The target is beta-1,4-galactosyltransferase.

Target sequence: MIFVTVGTHYQGFERLIKKMDEIAGRISDEVIMQIGFTQYEPKNAKWFRFLEREEDILELYKKSDVIVAHAGAGTLLTALSFGKPIVVVPRLKKFGEHVDDQQLELAEALESMGKAIAVYDIEKLEDALKRAMSMKFRPLKRNRKLVNFLKEYVRGLET

Starting binder: MRSKAAKKFRSELEDVLERSGEPDAPDKILVLMIKLIEAFDDGGFSESDKKELADVILQLIKKNPVAREFFRLLADDDDDDDDDDR

Here is the predicted structure of the unmutated complex.
């Protein structure tokens, strides 16, 4: 199952939802989409806007083989906490999808860590999705120096 | 530019600490944390720089749920190579 989410941001994300709907019509995998405030309603996948219970959203992450998401921190942290492969499409200011390009910076950062495949050109989304479904993402453990330093620093404070 | 980089990170950390209640603060905090991890891995900080940054990082973790959750995920992933048991 592929879970697509644009979060609960007040702006819709037509670029992502329309492209994923096209892809859903061409693949056998089940696709479920949280479309939020997006006006376009998918034709080839199950969709919803919002769920009352956070547990129901978390269950979708847990059941997913791949997460396709906007680059919101809450969304990305949740996907990381379940250890799921992530394809991230940042909302861009130039398309009126966000007030600034903060999501672009977060998408680039996660990709640099090997934690997500970032998609900037929406026409690359299907290839990125196929890669994510076949890839093993690196664990965060390559970034041990800061964590180890903080552990030692805190230990020194306790003595 | 180790000293310059450390000053920039400290300034950014202090800014996010002051602005942690703002709507876009979670995204900024996560970006900053990822950049810090990469900078520590690159080995550009003196021990003095690391200690100064650690104080502010620990304040951020203490006060901010996003920073706390991110570092919790890092700690869980970090146990893998040294795991004698669970």
């Amino acid at each position: 199952m592929i879970f697509v989410t644009v979060g609960t941001h007040y702006q819709g994300f037509e670029r992502l939802i329309k492209k994923m709907d096209e892809i859903a019509g061409r693949i056998s995998d089940e696709v479920i989409m949280q479309i939020g405030f997006t006006q376009y309603e998918p034709k080839n996948a199950k969709w919803f806007r919002f769920l009352e219970r956070e547990e129901d959203i978390l269950e979708l992450y847990k059941k997913s083989d791949v997460i396709v998401a906007h680059a919101g921190a809450g969304t990305l942290l949740t996907a990381l906490s379940f250890g799921k492969p992530i394809v991230v499409v940042p909302r861009l200011k130039k398309f009126g999808e966000h007030v600034d390009d903060q999501q672009l910076e977060l998408a680039e950062a996660l990709e640099s860590m090997g934690k997500a495949i970032a998609v900037y050109d929406i026409e690359k989304l299907e290839d990125a999705l196929k890669r994510a479904m076949s890839m093993k993402f690196r664990p965060l453990k390559r970034n041990r120096k800061l964590v180890n330093f903080l552990k030692e620093y805190v230990r020194g404070l306790e003595t | 530019m180790r000293s310059k980089a450390a000053k920039k990170f400290r300034s950014e950390l202090e800014d996010v600490l002051e602005r942690s209640g703002e709507p876009d603060a979670p995204d900024k905090i996560l970006v900053l944390m990822i950049k810090l991890i990469e900078a520590f891995d690159d080995g550009g900080f003196s021990e003095s720089d690391k200690k100064e940054l650690a104080d502010v990082i620990l304040q951020l973790i203490k006060k901010n749920p996003v920073a706390r959750e991110f570092f919790r995920l890092l700690a869980d992933d970090d146990d893998d190579d040294d795991d004698d048991d669970r």

All structures and outcomes here are computed predictions of the binding interface, not measurements.

Problem: With the starting binder as the reference, what does L58F+D78W do?

Solution: Little change is expected, so the reference stays. In helix 3, Leu58 packs against target Leu150, Tyr153 and Val154, while the bulkier Phe keeps only Val154. Loop residue Trp78 settles against target Lys151, perhaps compensating.

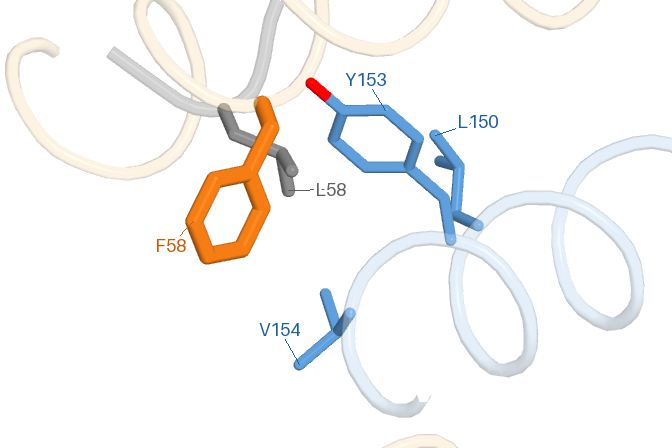
L58F beside target Leu150, Tyr153 and Val154, with the old side chain gray, the new one orange and target residues blue. These views use one predicted model apiece and draw its polar contacts as dashes; only those that persist from model to model count as bonds in the text.

Problem: How does K51R+V66L compare?

Solution: It is expected to make no real difference and is dropped. The binder shifts, but both edits conserve chemistry and partners: position 51 in helix 3 still meets target Tyr153, and position 66 in helix 4 still meets target Leu77.

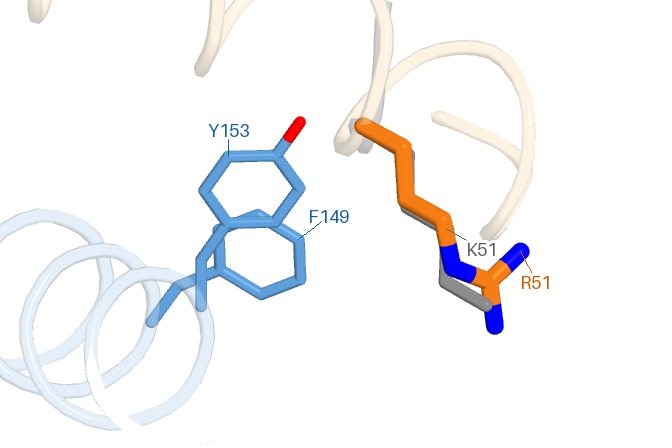
K51R near target Phe149 and Tyr153, with the old binder overlaid on the new pose.

Problem: What follows from K50I+D55E, both in helix 3?

Solution: This variant is expected to hurt. Ile50 adds target Leu146 to the Phe149 contact that Lys made, but the longer Glu55 loses Asp's hydrogen bond and packing with target Tyr153. That loss may contribute, although L58F+D78W sheds the same hydrogen bond harmlessly.

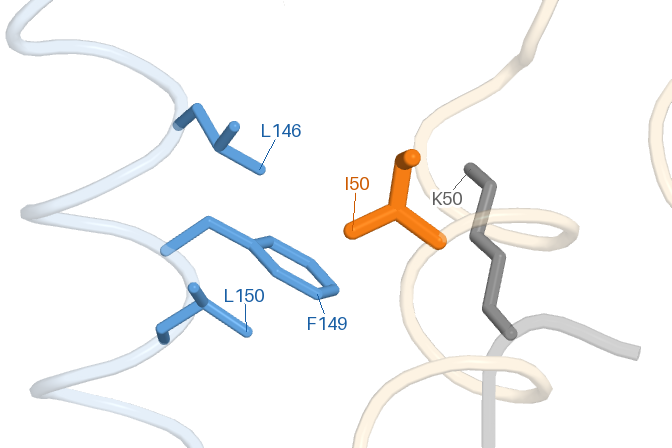
K50I with target Leu146, Phe149 and Leu150.

Problem: What about E47K+A54N, also in helix 3?

Solution: The pair is expected to hurt badly, and no reliable binding arrangement emerges. In the reference, Glu47 only grazes target Phe149, whereas Ala54 nestles against target Phe149 and Tyr153. A larger, polar Asn plausibly fits poorly there, but the edits are not separated.

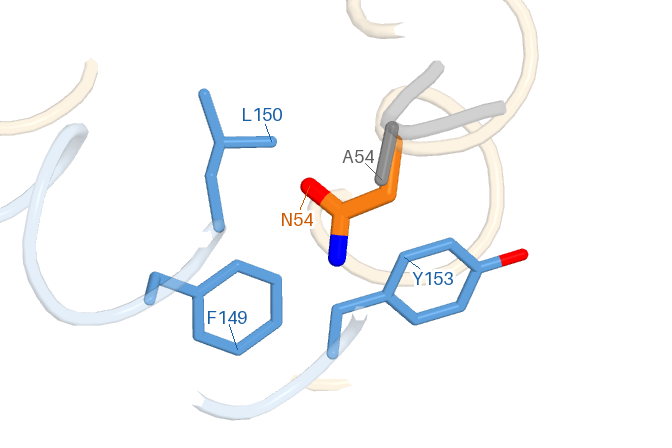
A54N with target Phe149, Leu150 and Tyr153.

Problem: How does D27N+I37Q, in helix 2, fare?

Solution: It is expected to help and becomes the reference. As the binder shifts, position 27 trades a hydrogen bond to the target Ala73 backbone for bonds to target Gln102. Ile37 merely lay against target Asn143, while Gln bonds to the target backbone at Leu140 and Asn143. Side-chain amides can donate hydrogen bonds, unlike Ile or charged Asp, which may suit both sites.

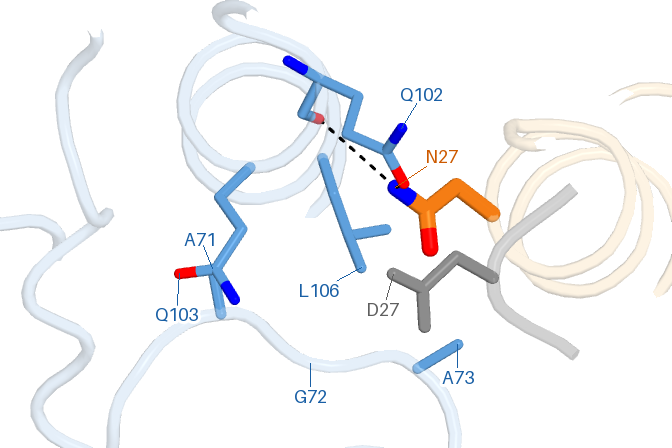
D27N among target Ala73, Gln102, Leu106 and their neighbors.

Problem: What is the effect of L30F+E47I?

Solution: Expect it to hurt. In helix 2, Phe30 keeps Leu's contacts with target Ala73 and Leu77 and adds Leu76 and Leu106, while position 47 stays peripheral. Binder Asn27 loses target Leu106, so the ring may displace its neighbors instead of filling spare room.

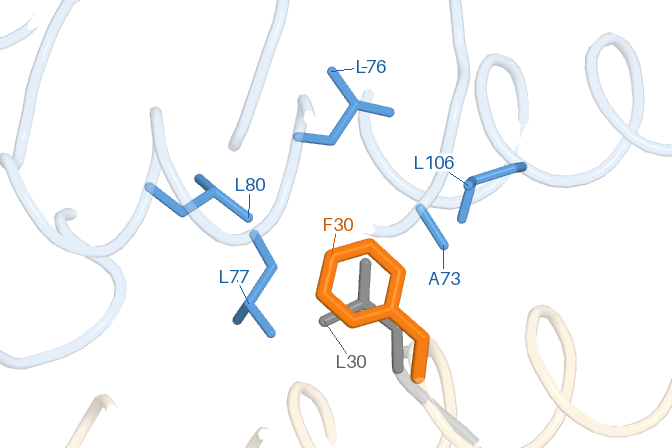
L30F among target Ala73, Leu76, Leu77, Leu80 and Leu106.

Problem: Where does D24A+D76G lead?

Solution: The expected effect is neutral, and the reference stands. In helix 2, Ala24 still touches target Gln102 and removes a negative charge near target Glu105, with no evident benefit. Loop position 76 goes from no stable contact to brushing target Arg144.

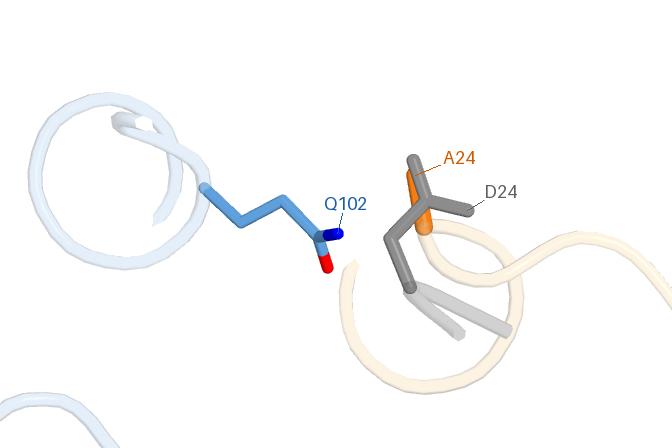
D24A beside target Gln102.

Problem: What does V31I+K51R do?

Solution: This pair is expected to help and is carried forward as the reference. In helix 2, Val31 touches only target Ala109, while the longer Ile also reaches Glu105 and Leu106. Binder Lys28 gains a salt bridge to target Glu105. Position 51 stays on target Tyr153, so fuller packing at 31 is the likelier, though unproven, cause.

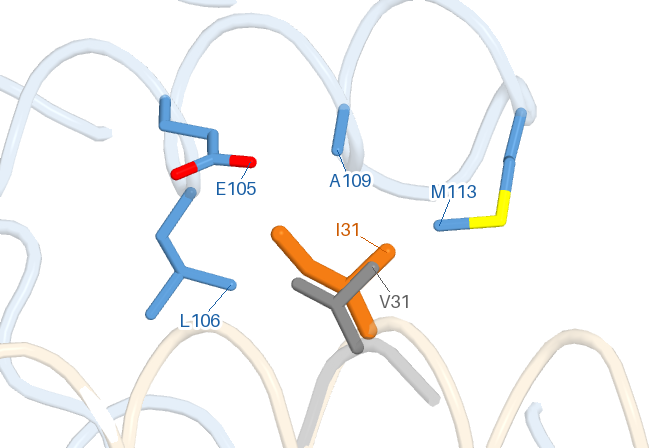
V31I with target Glu105, Leu106, Ala109 and Met113.

Problem: How does F40M+K50M compare?

Solution: It is expected to leave matters much as they are and is not kept. Phe40 in helix 2 lies against target Lys145, Leu146 and Phe149, and Met retains only Leu146. Met50, like Lys, rests on target Phe149. The contacts do not explain why the thinner packing is tolerated.

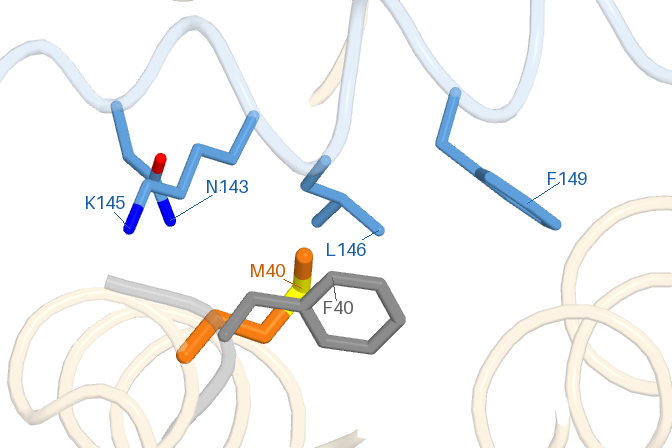
F40M with target Asn143, Lys145, Leu146 and Phe149.

Problem: What comes of E47Q+F70H?

Solution: These edits are expected to hurt. Phe70 in helix 4 spans target Leu77 and Leu140, but His keeps only Leu77, and Gln47 remains marginal. A smaller, more polar ring probably suits these leucines less well. The binder's salt bridges to target Glu105 and Arg138 also disappear.

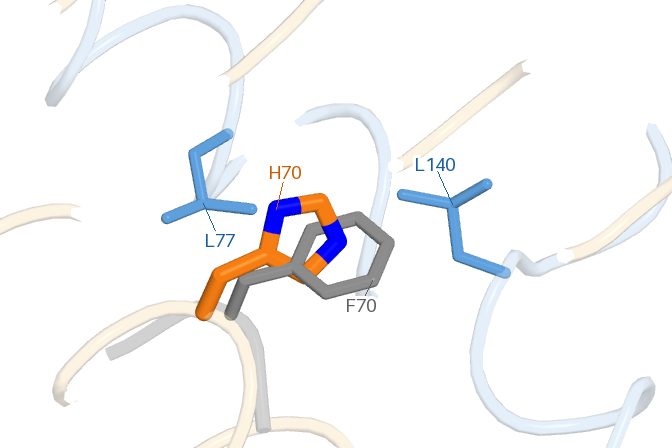
F70H with target Leu77 and Leu140.

Problem: How does E38D+V66I fare?

Solution: The variant is expected to help, making it the reference. Val66 only skims target Ala73 and Leu77, whereas Ile packs against Ala73. In helix 2, the shorter Asp38 gives up Glu's salt bridges to target Lys115 and Arg138, while binder Asp41 gains one to target Arg144. The new packing and pairing may outweigh the losses.

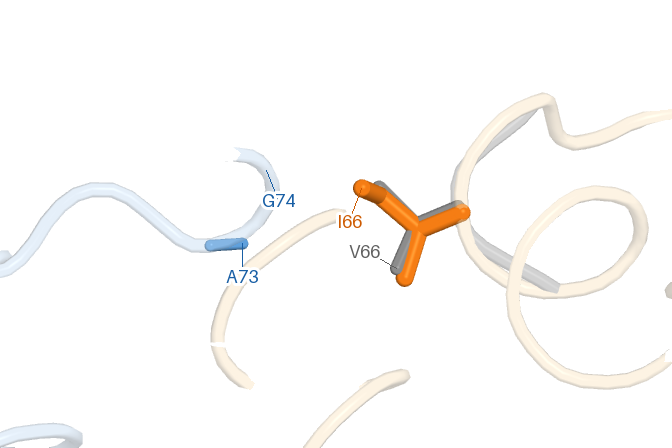
V66I beside target Ala73 and Gly74.

Problem: What happens with E47R+L73Q?

Solution: It is expected to hurt, even though Arg47 reaches target Phe149. In helix 4, Gln73 gains a hydrogen bond to target Ser81 but loses Leu's packing on target Leu77 and its backbone bond to target Arg142. The polar replacement may be a poor trade beside a leucine.

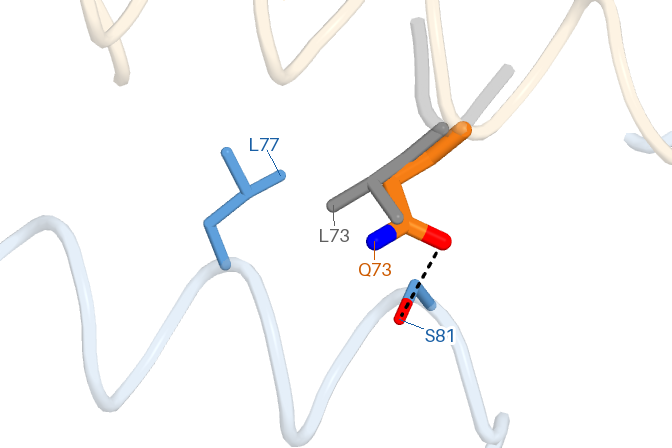
L73Q with target Leu77 and Ser81.

Problem: What is the effect of P26A+D41W, both in helix 2?

Solution: They are expected to hurt greatly. Position 26 hardly meets target Ala73 either way. Asp41 forms a salt bridge with target Arg144 and hydrogen bonds with target Lys145, whereas Trp only leans on Lys145. A bulky, uncharged ring seems ill suited to this positively charged loop.

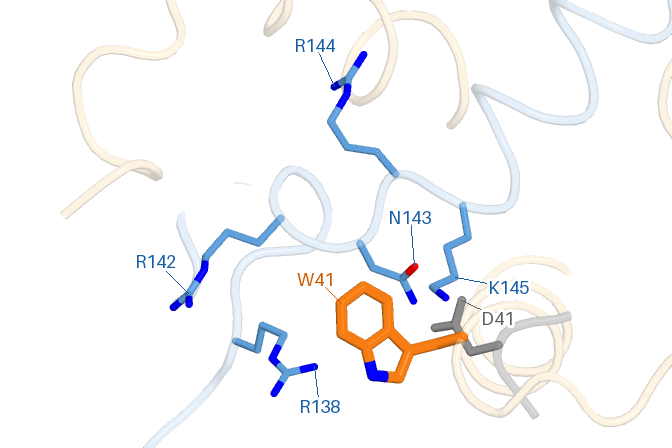
D41W near target Arg138 and the stretch from Arg142 to Lys145.

Problem: How does K50E+L58M compare?

Solution: No appreciable change is expected, so the reference holds. Glu50 still lies on target Phe149, suggesting that charge matters little there. Flexible, nonpolar Met58 keeps Leu's contacts with target Tyr153 and Val154 and adds Leu150, but binder Arg51 loses Tyr153.

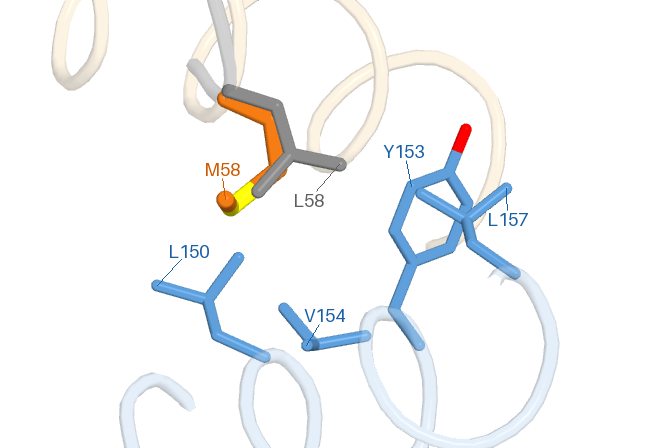
L58M with target Leu150, Tyr153, Val154 and Leu157.

Problem: What does R10K+Q37N do?

Solution: This variant is expected to come out about even and is set aside. Position 10 in helix 1 has no lasting target contact. The shorter Asn37 loses target Arg144 but preserves Gln's hydrogen bond to the target Lys141 backbone, so either amide seems adequate. Binder Asp41 switches its salt bridge from target Arg144 to Lys141.

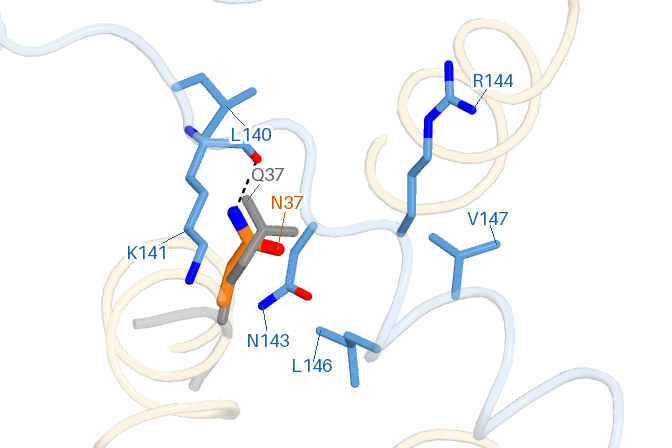
Q37N among target Leu140, Lys141, Asn143, Arg144, Leu146 and Val147.

Problem: Where does A54F+E69T lead?

Solution: Expect it to hurt severely. Phe54 adds target Leu146 and Leu150 to Ala's contacts, yet binder Ile31, Ile34 and Gln37 lose contacts elsewhere. In helix 4, Thr69 stays on target Leu77 and removes a like charge near target Glu54. Together with the A54N variant, this suggests that binder position 54 has little spare room.

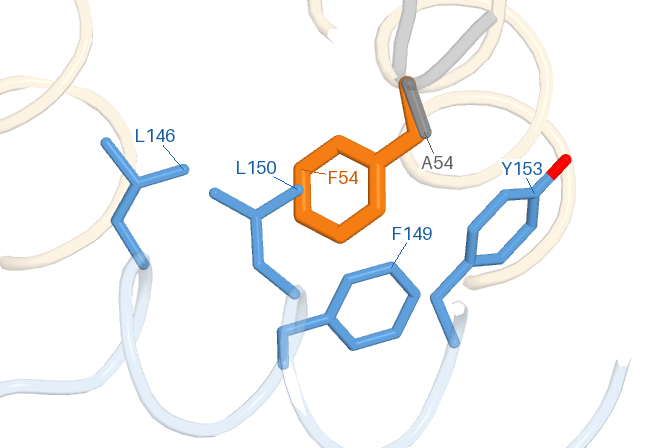
A54F with target Leu146, Phe149, Leu150 and Tyr153.

Problem: What follows from F40L+R51K?

Solution: The pair is expected to hurt. Leu40 keeps only target Leu146, Lys51 moves from target Tyr153 to Phe149, and binder Asp41 loses its salt bridge to target Arg144. Met40 gave up the same packing without penalty, so the missing ring alone does not explain the result.

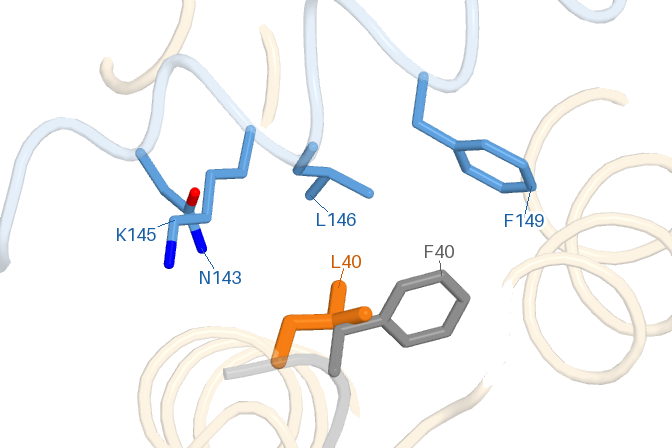
F40L with target Asn143, Lys145, Leu146 and Phe149.

The best design carries D27N+V31I+I37Q+E38D+K51R+V66I and is predicted to be far better than the start.

Final binder: MRSKAAKKFRSELEDVLERSGEPDAPNKILILMIKLQDAFDDGGFSESDKRELADVILQLIKKNPIAREFFRLLADDDDDDDDDDR

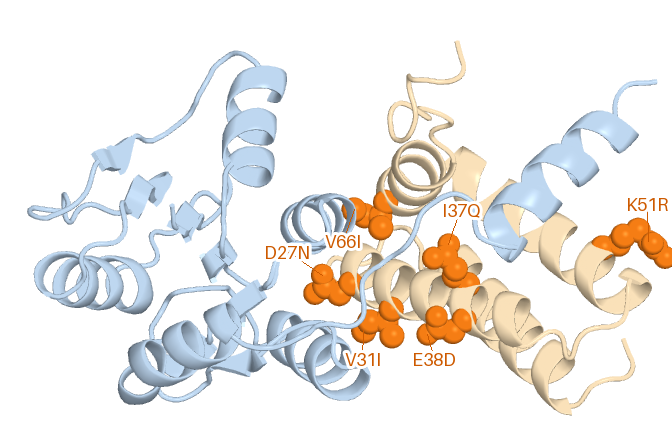
The final complex, with the target pale blue, the binder pale orange and side chains that differ from the start as orange spheres.

Because the edits come in pairs, preferences at single positions are inferences. Against the target's nonpolar patches, the predictions favor closely fitted side chains. On the binder, these are Leu30 and Ile31 around target Leu106, Ile66 at target Ala73, and Phe70 and Leu73 at target Leu77. Target Leu146, Phe149 and Tyr153 are covered by binder Phe40, a small Ala54 and Asp55, while binder positions 50 and 58 tolerate some variety.

At the polar sites, the predictions favor Asn27 facing target Gln102, an amide at 37 facing the target backbone around Lys141, and Asp41 within reach of target Arg144 or Lys141. They disfavor enlarging binder position 54, placing bulky rings at 30 or 41, and making 70 or 73 polar.